Scientist: The binder covers a helix and neighbouring loops on a RelE/StbE family addiction module toxin from Paraburkholderia, a surface mixing hydrophobic and charged side chains.

The target is: MKVEWSPLALADREAIFDFSETRSPRVAIVRDEYISATVRRLRLFPEIGRHGRVAGTRELVVRGAPFIVAYRLEDQTITVLRVLHCSRRWPGAID

The starting antibody Fv is: VH: QITLKESGPTLVKPTQTLTLTCTFSGFSLSTDGVAISWIRQPPGKALEWLALIFGSGRKANNPSLKSRLTVTKDTSKNQVVLTMTNMDPVDTATYYCARSYFIPPFDYWGQGTLVTVSS VL: DIQMTQSPSSLSTSVGDRVTITCRASQGIVLSVAWYQQKPGKAPKLLIYEADILQSGVASRFSGSGSGTDFTFTISSLQPEDVATYFCQQGLESPLTFGQGTKLEIK

Predicted starting complex, target first:
């Protein structure tokens, strides 16, 4: 499976890193690694995420950090659409 | 009650093709998130993951063996079949099928079948 | 491939003792580790998954901890029926890989 990151997902990841860094540079690095590892697991287990709130998407909780990865699964490609905090309001658009 | 059982030959000659069948009950491959893996264990050695198949038909093989392995399913018969070509004495091992449910750890295993590769 | 290295390779202790087994991953796997018990002639039995979650029906004396690359499996008070080989397994990426095992005996 090939993994692609949408521009919105990359922006989410950067915003999470920047916010986490204001509290602790170590926490920022660890949380980013948790996000990255969660997405890597999808290459072997692309169906591990539950079906998402938006049709045609799946959601996977990042274990060890308060984030959810929203993604789209296609024949050969996983597209990471968003990385959102578990307590945040779900966005209206996630492409 | 969830059960899995491996069946097939226990003795195979070098260069022959091994075919093993995993028959299971108490769950269906049509259930979302279910996968069946094949894992082997040479006598006295570590477990080695061989392949998996999901109910969707999506598969993955261990890259070190992928040219030798074929995994297929028959959902209506609750069966998964492993075919391994060009058997060699180093392939002597106990072969297991095992279930995973959304998460990679294998929560249910078959009893295993010892396959000996010898002339 | 992610290699899983266990320590010690064998261990002999007394009934009632605390047992600690460690597993190190060759690269970060966050919490994606499981622990299995295997008795002679039997299939592995899942005890712990996702580093620290106890599988349903497993005795509470078993526990796990750790994150990243260093993981620990603990038996709080060894029982006679715990004589077995114990394995860790990484579940992050293909190929799925297992530790070489720790053989636990009672002296």
């Amino acid at each position: 499976m090939k993994v692609e990151w949408s521009p919105l997902a990359l922006a989410d990841r950067e915003a999470i890193f920047d916010f986490s860094e204001t509290r602790s540079p170590r926490v920022a690095i660890v949380r980013d690694e948790y996000i990255s590892a969660t997405v890597r697991r999808l290459r072997l287990f692309p169906e591990i995420g539950r079906h998402g709130r938006v049709a045609g998407t799946r959601e996977l909780v990042v274990r060890g950090a308060p984030f959810i990865v929203a993604y789209r699964l296609e024949d050969q490609t996983i597209t990471v659409l968003r990385v959102l905090h578990c307590s945040r309001r779900w966005p209206g658009a996630i492409d | 009650q969830i059960t899995l059982k491996e069946s097939g030959p226990t003795l195979v000659k070098p260069t022959q093709t091994l075919t093993l069948t995993c028959t299971f009950s108490g769950f269906s491959l049509s259930t979302d998130g279910v996968a069946i893996s094949w894992i082997r264990q040479p006598p006295g050695k570590a477990l080695e993951w061989l392949a998996l198949i999901f109910g969707s038909g999506r598969k993955a093989n261990n890259p070190s063996l992928k040219s030798r392995l074929t995994v297929t399913k028959d959902t209506s018969k609750n069966q998964v079949v492993l075919t391994m070509t060009n058997m060699d004495p180093v392939d002597t091992a106990t072969y297991y099928c095992a279930r995973s449910y959304f998460i990679p750890p294998f929560d249910y295993w078959g009893q295993g079948t010892l396959v000996t590769v010898s002339s | 491939d992610i290699q899983m290295t266990q320590s010690p390779s064998s261990l002999s202790t007394s009934v009632g003792d605390r047992v600690t087994i460690t597993c190190r991953a060759s690269q970060g796997i966050v919490l994606s580790v499981a622990w299995y018990q295997q008795k002679p002639g039997k299939a592995p039995k899942l005890l712990i998954y996702e580093a620290d979650i106890l599988q349903s029906g497993v005795a509470s004396r078993f526990s796990g901890s750790g994150s990243g690359t260093d993981f620990t499996f603990t038996i709080s008070s060894l029982q006679p029926e715990d004589v077995a080989t114990y394995f860790c397994q990484q579940g992050l990426e293909s190929p799925l890989t297992f530790g070489q095992g720790t053989k636990l005996e009672i002296k």

Colleague: All structures and binding changes here are computed, and none is confirmed by measurement. Numbering is sequential along each chain, and each candidate is compared with the parent, the best design so far.

Scientist: Is heavy-chain P104A good or bad for binding?

Colleague: Bad, by prediction. The proline, in CDR-H3, rests against target Arg41 and Phe45. Alanine may weaken that fit in this parent, but the candidate has no reliable pose to show it.

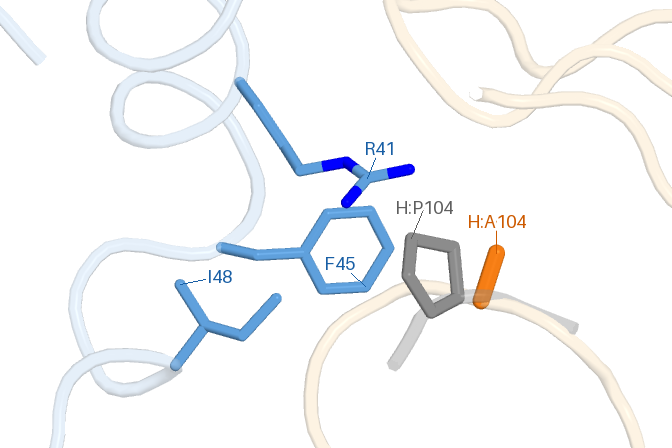
Heavy-chain P104A overlaid on the parent's pose, with the old side chain gray, the new orange, and target Arg41, Phe45 and Ile48 blue. The close-ups each come from a single predicted structure, whose polar contacts are dashed; the discussion ignores those that don't recur across predictions.

Scientist: Does heavy-chain F54M/A60L bind more tightly than the parent?

Colleague: No, predicted binding is weaker. In CDR-H2, Phe54 lies against target Phe45, while Ala60 grazes target Leu44. Losing the ring or adding bulk could hurt, but the new contacts are uncertain.

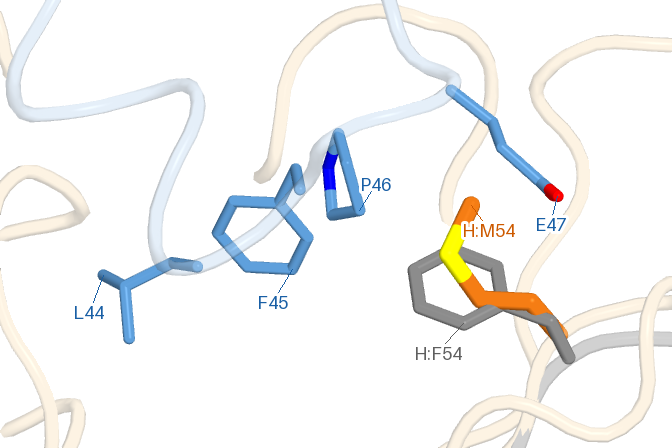
Heavy-chain F54M beside target Leu44, Phe45, Pro46 and Glu47.

Scientist: Would ordering heavy-chain I103H/P104L give me a better binder?

Colleague: No, an equivalent one is expected. Position 103 goes from brushing target Ile48 to a backbone hydrogen bond with target Arg41. However, leucine loses the proline's packing, and light-chain Ser32 loses its bond to that arginine. The changes may cancel, and the parent stays.

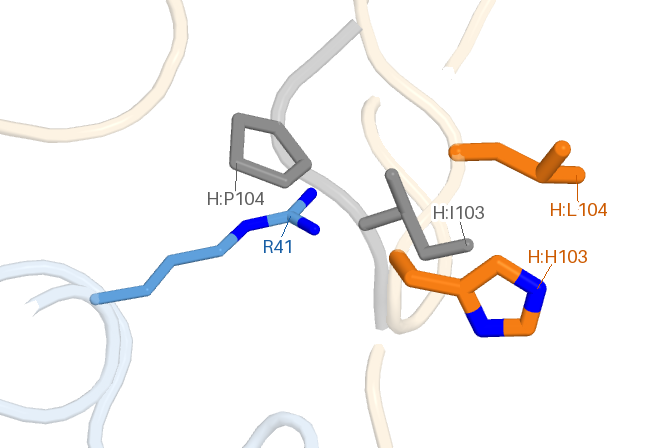
Heavy-chain I103H/P104L near target Arg41, with the parent overlaid on the new pose.

Scientist: After heavy-chain R58Y, does the antibody bind more or less avidly?

Colleague: More avidly, the predictions suggest, so this becomes the parent. The CDR-H2 arginine touches target Pro46 and Leu73, forms a salt bridge with Glu47 and bonds to Asp75's backbone. Tyrosine instead lies against target Met1 and Pro46 and bonds to Arg43's backbone. A ring probably suits that nonpolar patch.

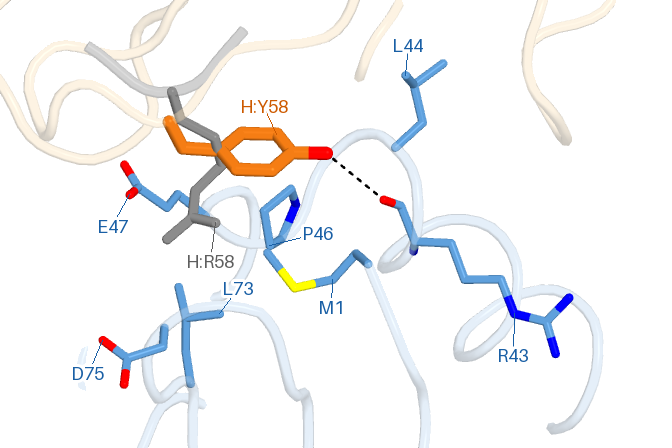
Heavy-chain R58Y among target Met1, Arg43, Pro46, Glu47, Leu73 and Asp75.

Scientist: Is heavy-chain Y58F/P104A an improvement?

Colleague: Yes, a predicted improvement, and both swaps carry forward. Phenylalanine keeps target Met1 and Pro46 without the hydrogen bond, so the hydroxyl looks dispensable. Alanine gives up the proline's contacts. Light-chain Glu50 gains a backbone bond to target Arg63, while light-chain Ser32 and Leu92 lose contacts with target Arg41 and Arg40. Since P104A alone fares worse in the starting design, its cost may be offset here or depend on context.

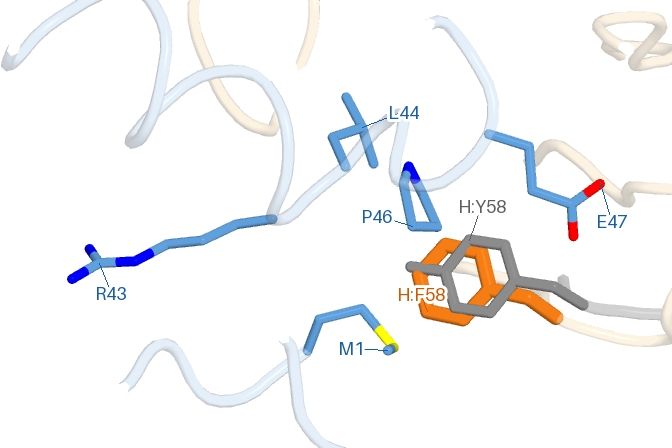
Heavy-chain Y58F near target Met1, Arg43 and Pro46.

Scientist: Does heavy-chain L52F with light-chain I53D leave affinity intact?

Colleague: No, predicted affinity drops sharply. The CDR-H2 leucine fits against target Leu44 and Phe45, and the CDR-L2 isoleucine against target Arg63. The ring may crowd its site and aspartate may sacrifice packing, but no dependable pose supports either idea.

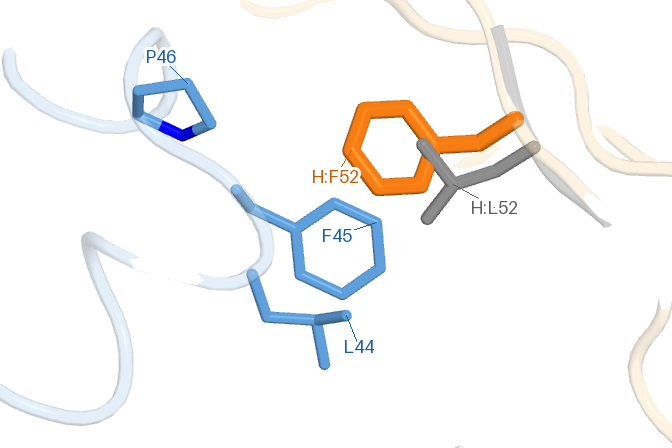
Heavy-chain L52F beside target Leu44, Phe45 and Pro46.

Scientist: Good or bad for binding: light-chain V30L/E50Q?

Colleague: Very bad, as modelled. Leucine in CDR-L1 keeps valine's contacts with target Tyr34 and Ala37. In CDR-L2, glutamine only skims target Arg41 and Arg63, losing glutamate's salt bridge to the first and backbone bond to the second. The missing charge is the likelier cause, though it isn't isolated.

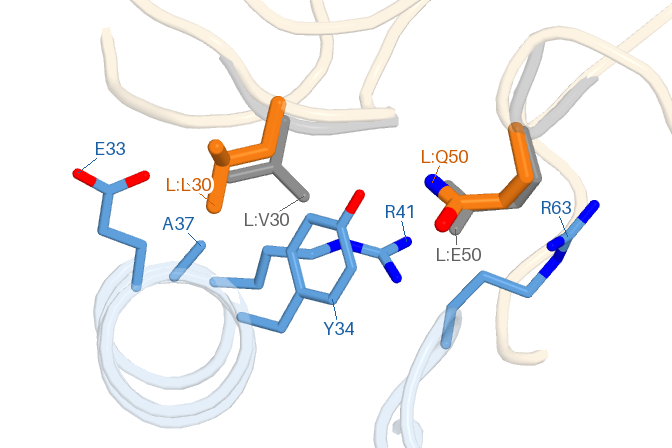
Light-chain V30L/E50Q with target Tyr34, Ala37, Arg41 and Arg63.

Scientist: Does heavy-chain F54Y with light-chain G28S bind more tightly?

Colleague: Yes, it is predicted to, and it becomes the parent. Tyrosine preserves the ring's packing against target Phe45, Pro46 and Glu47. In CDR-L1, glycine hardly reaches target Arg40, whereas serine hydrogen-bonds to target Glu33. Either swap could supply the gain.

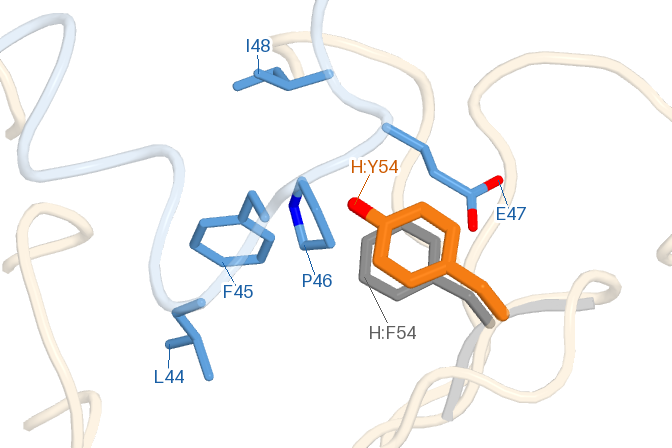
Heavy-chain F54Y beside target Phe45, Pro46 and Glu47.

Scientist: Would heavy-chain Y54L/F102P with light-chain S28R be a better binder to order?

Colleague: No, a worse one is expected. Leucine loses target Phe45. The CDR-H3 phenylalanine covers target Ile48, Gly49 and Arg50, while proline merely brushes Ile48. Arginine turns the hydrogen bond with target Glu33 into a salt bridge, apparently too little to repay the lost rings.

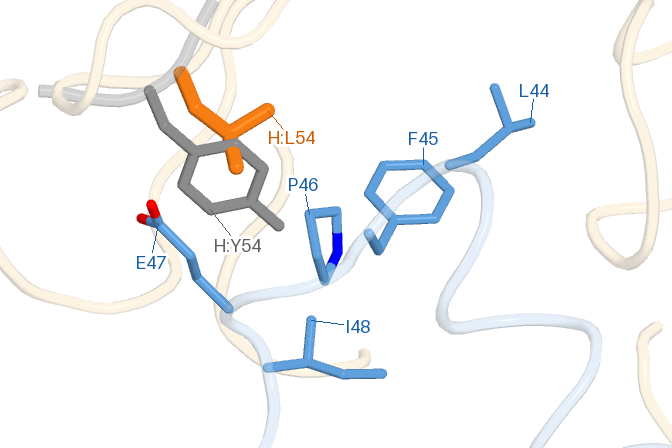
Heavy-chain Y54L beside target Phe45, Pro46 and Glu47.

Scientist: After heavy-chain Y54N/S56L with light-chain E93H, is binding more or less avid?

Colleague: Less avid, going by the predictions. Asparagine bonds to target Glu47 but leaves Phe45 and Pro46. Leucine trades serine's bond to target Glu47 for contact with Leu73. In CDR-L3, histidine replaces the salt bridge to target Arg40 with a hydrogen bond and packing. Heavy-chain Trp49 and Leu52 also lose target Leu44, so a looser hydrophobic centre may contribute.

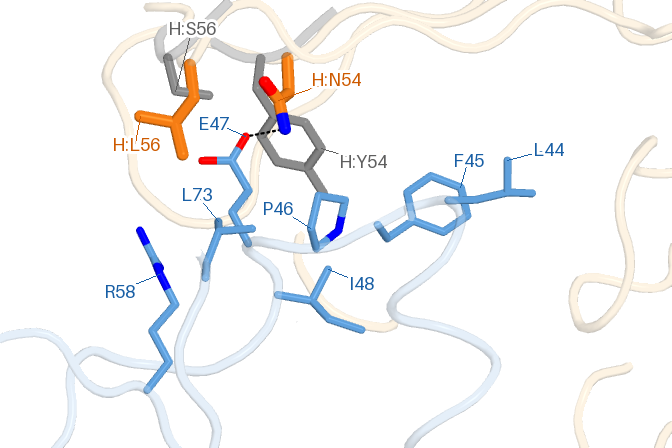
Heavy-chain Y54N/S56L with target Phe45, Pro46, Glu47 and Leu73.

Scientist: Is light-chain D52Y/E93Q/S94W an improvement?

Colleague: No, it's a large step backward in predicted binding. Tyrosine and glutamine forfeit salt bridges to target Arg63 and Arg40, respectively, leaving only glancing contacts. Tryptophan touches target Leu44, as serine already does. Removing two acids facing arginines plausibly explains the drop.

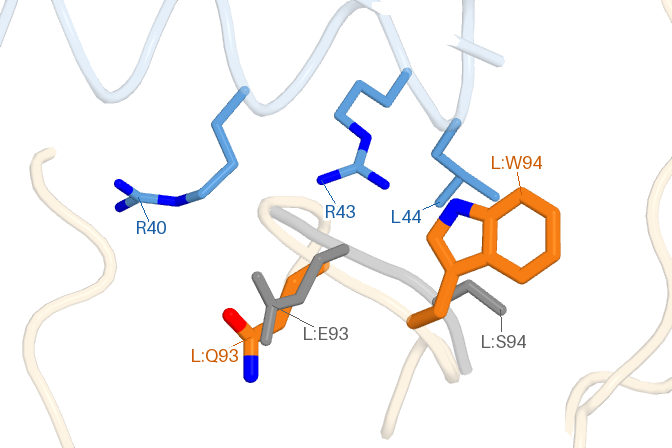
Light-chain E93Q/S94W near target Arg40, Arg43 and Leu44.

Scientist: Does heavy-chain P105A with light-chain V30A/E50D leave affinity intact?

Colleague: Computed affinity actually increases, and all three swaps carry forward. Neither residue at heavy-chain 105 contacts the target steadily. Light-chain Ala30 keeps target Tyr34 but releases Glu33 and Ala37, and aspartate preserves glutamate's links to target Arg41 and Arg63. Heavy-chain Ala104 now meets target Arg41 and Phe45, and light-chain Leu31 reaches target Tyr34, although heavy-chain Ile103 loosens from target Ile48. Smaller side chains may let the loops settle closer.

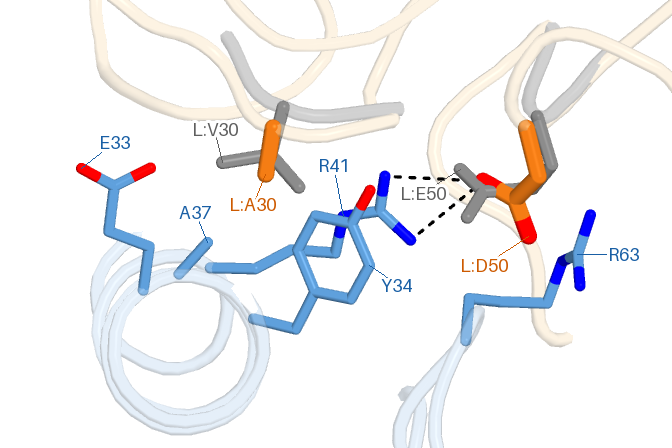
Light-chain V30A/E50D with target Glu33, Tyr34, Ala37, Arg41 and Arg63.

Scientist: Is heavy-chain S56R good or bad for binding?

Colleague: Neither, by prediction, so the parent stays. The CDR-H2 hydrogen bond to target Glu47 becomes a salt bridge, but the new charge sits near target Arg58. Repulsion may cancel the attraction.

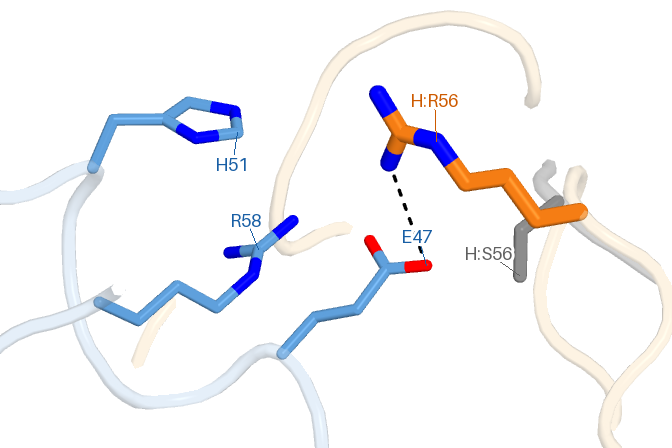
Heavy-chain S56R near target Glu47, His51 and Arg58.

Scientist: Does heavy-chain F102L/A104R bind more tightly than the parent?

Colleague: No, modelled binding is weaker. Leucine keeps target Ile48 but loses Gly49 and Arg50. Arginine finds no stable contact where alanine meets target Arg41 and Phe45. Target Arg41 gains other partners but loses its bonds to light-chain Ser32 and Gly91, so a long, positive neighbour may disturb it.

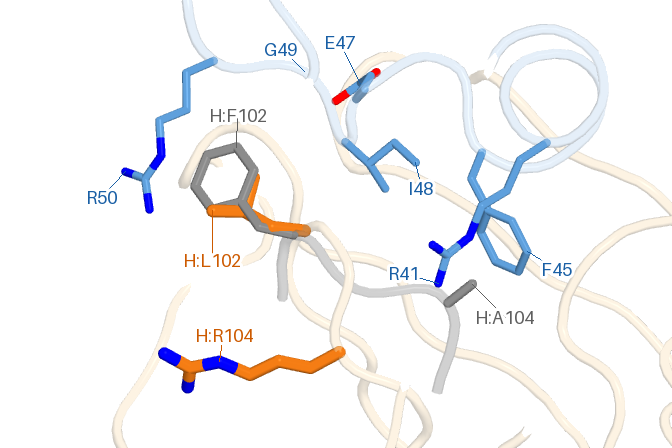
Heavy-chain F102L/A104R with target Arg41, Phe45, Ile48, Gly49 and Arg50.

Scientist: Would ordering heavy-chain F58L/I103F with light-chain I53Q give me a better binder?

Colleague: No, it is predicted to be worse. Leucine keeps target Pro46 but exchanges Met1 for Glu47 and Leu73. Heavy-chain 103 still only grazes target Phe45 and Ile48, and glutamine retains isoleucine's contact with target Arg63. That points tentatively to the lost ring at heavy-chain 58.

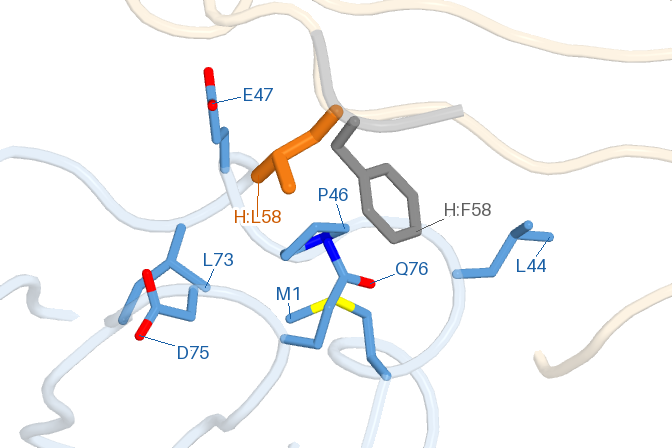
Heavy-chain F58L among target Met1, Pro46, Glu47 and Leu73.

Scientist: Which design comes out best overall?

Colleague: The one carrying heavy-chain F54Y/R58F/P104A/P105A and light-chain G28S/V30A/E50D. It is predicted to bind far better than the start, with a confidently modelled interface.

Its sequence is: VH: QITLKESGPTLVKPTQTLTLTCTFSGFSLSTDGVAISWIRQPPGKALEWLALIYGSGFKANNPSLKSRLTVTKDTSKNQVVLTMTNMDPVDTATYYCARSYFIAAFDYWGQGTLVTVSS VL: DIQMTQSPSSLSTSVGDRVTITCRASQSIALSVAWYQQKPGKAPKLLIYDADILQSGVASRFSGSGSGTDFTFTISSLQPEDVATYFCQQGLESPLTFGQGTKLEIK

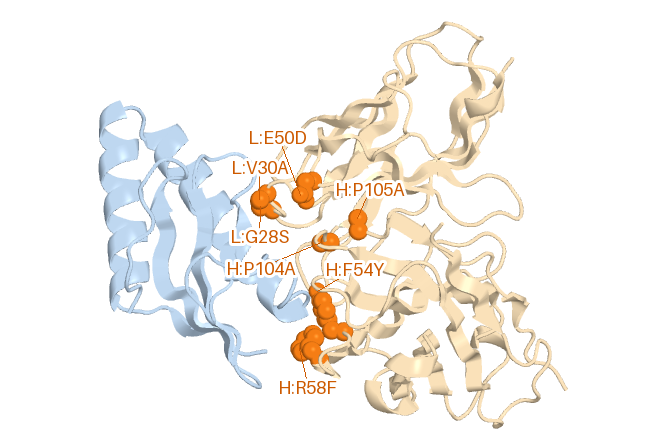
The final complex, with the target pale blue, the binder pale orange and side chains that differ from the start as orange spheres.

Scientist: So what does this target want from a binder?

Colleague: The predictions favor aromatic rings at heavy-chain 54, 58 and 102, covering target Met1 and the loop from Phe45 to Arg50. Heavy-chain Trp49 and Leu52 and light-chain Leu96 add hydrophobic packing around target Leu44. They also favor acids at light-chain 50, 52 and 93, facing target Arg41, Arg63 and Arg40, respectively. Small residues suit heavy-chain 104 and 105 and light-chain 30, at least together, and serines at heavy-chain 56 and light-chain 28 offer hydrogen bonds to target glutamates.

They argue against neutralizing those acids, removing those rings, enlarging heavy-chain 52 or putting arginine at heavy-chain 104. Most swaps come in groups, so these preferences for single positions remain inferences.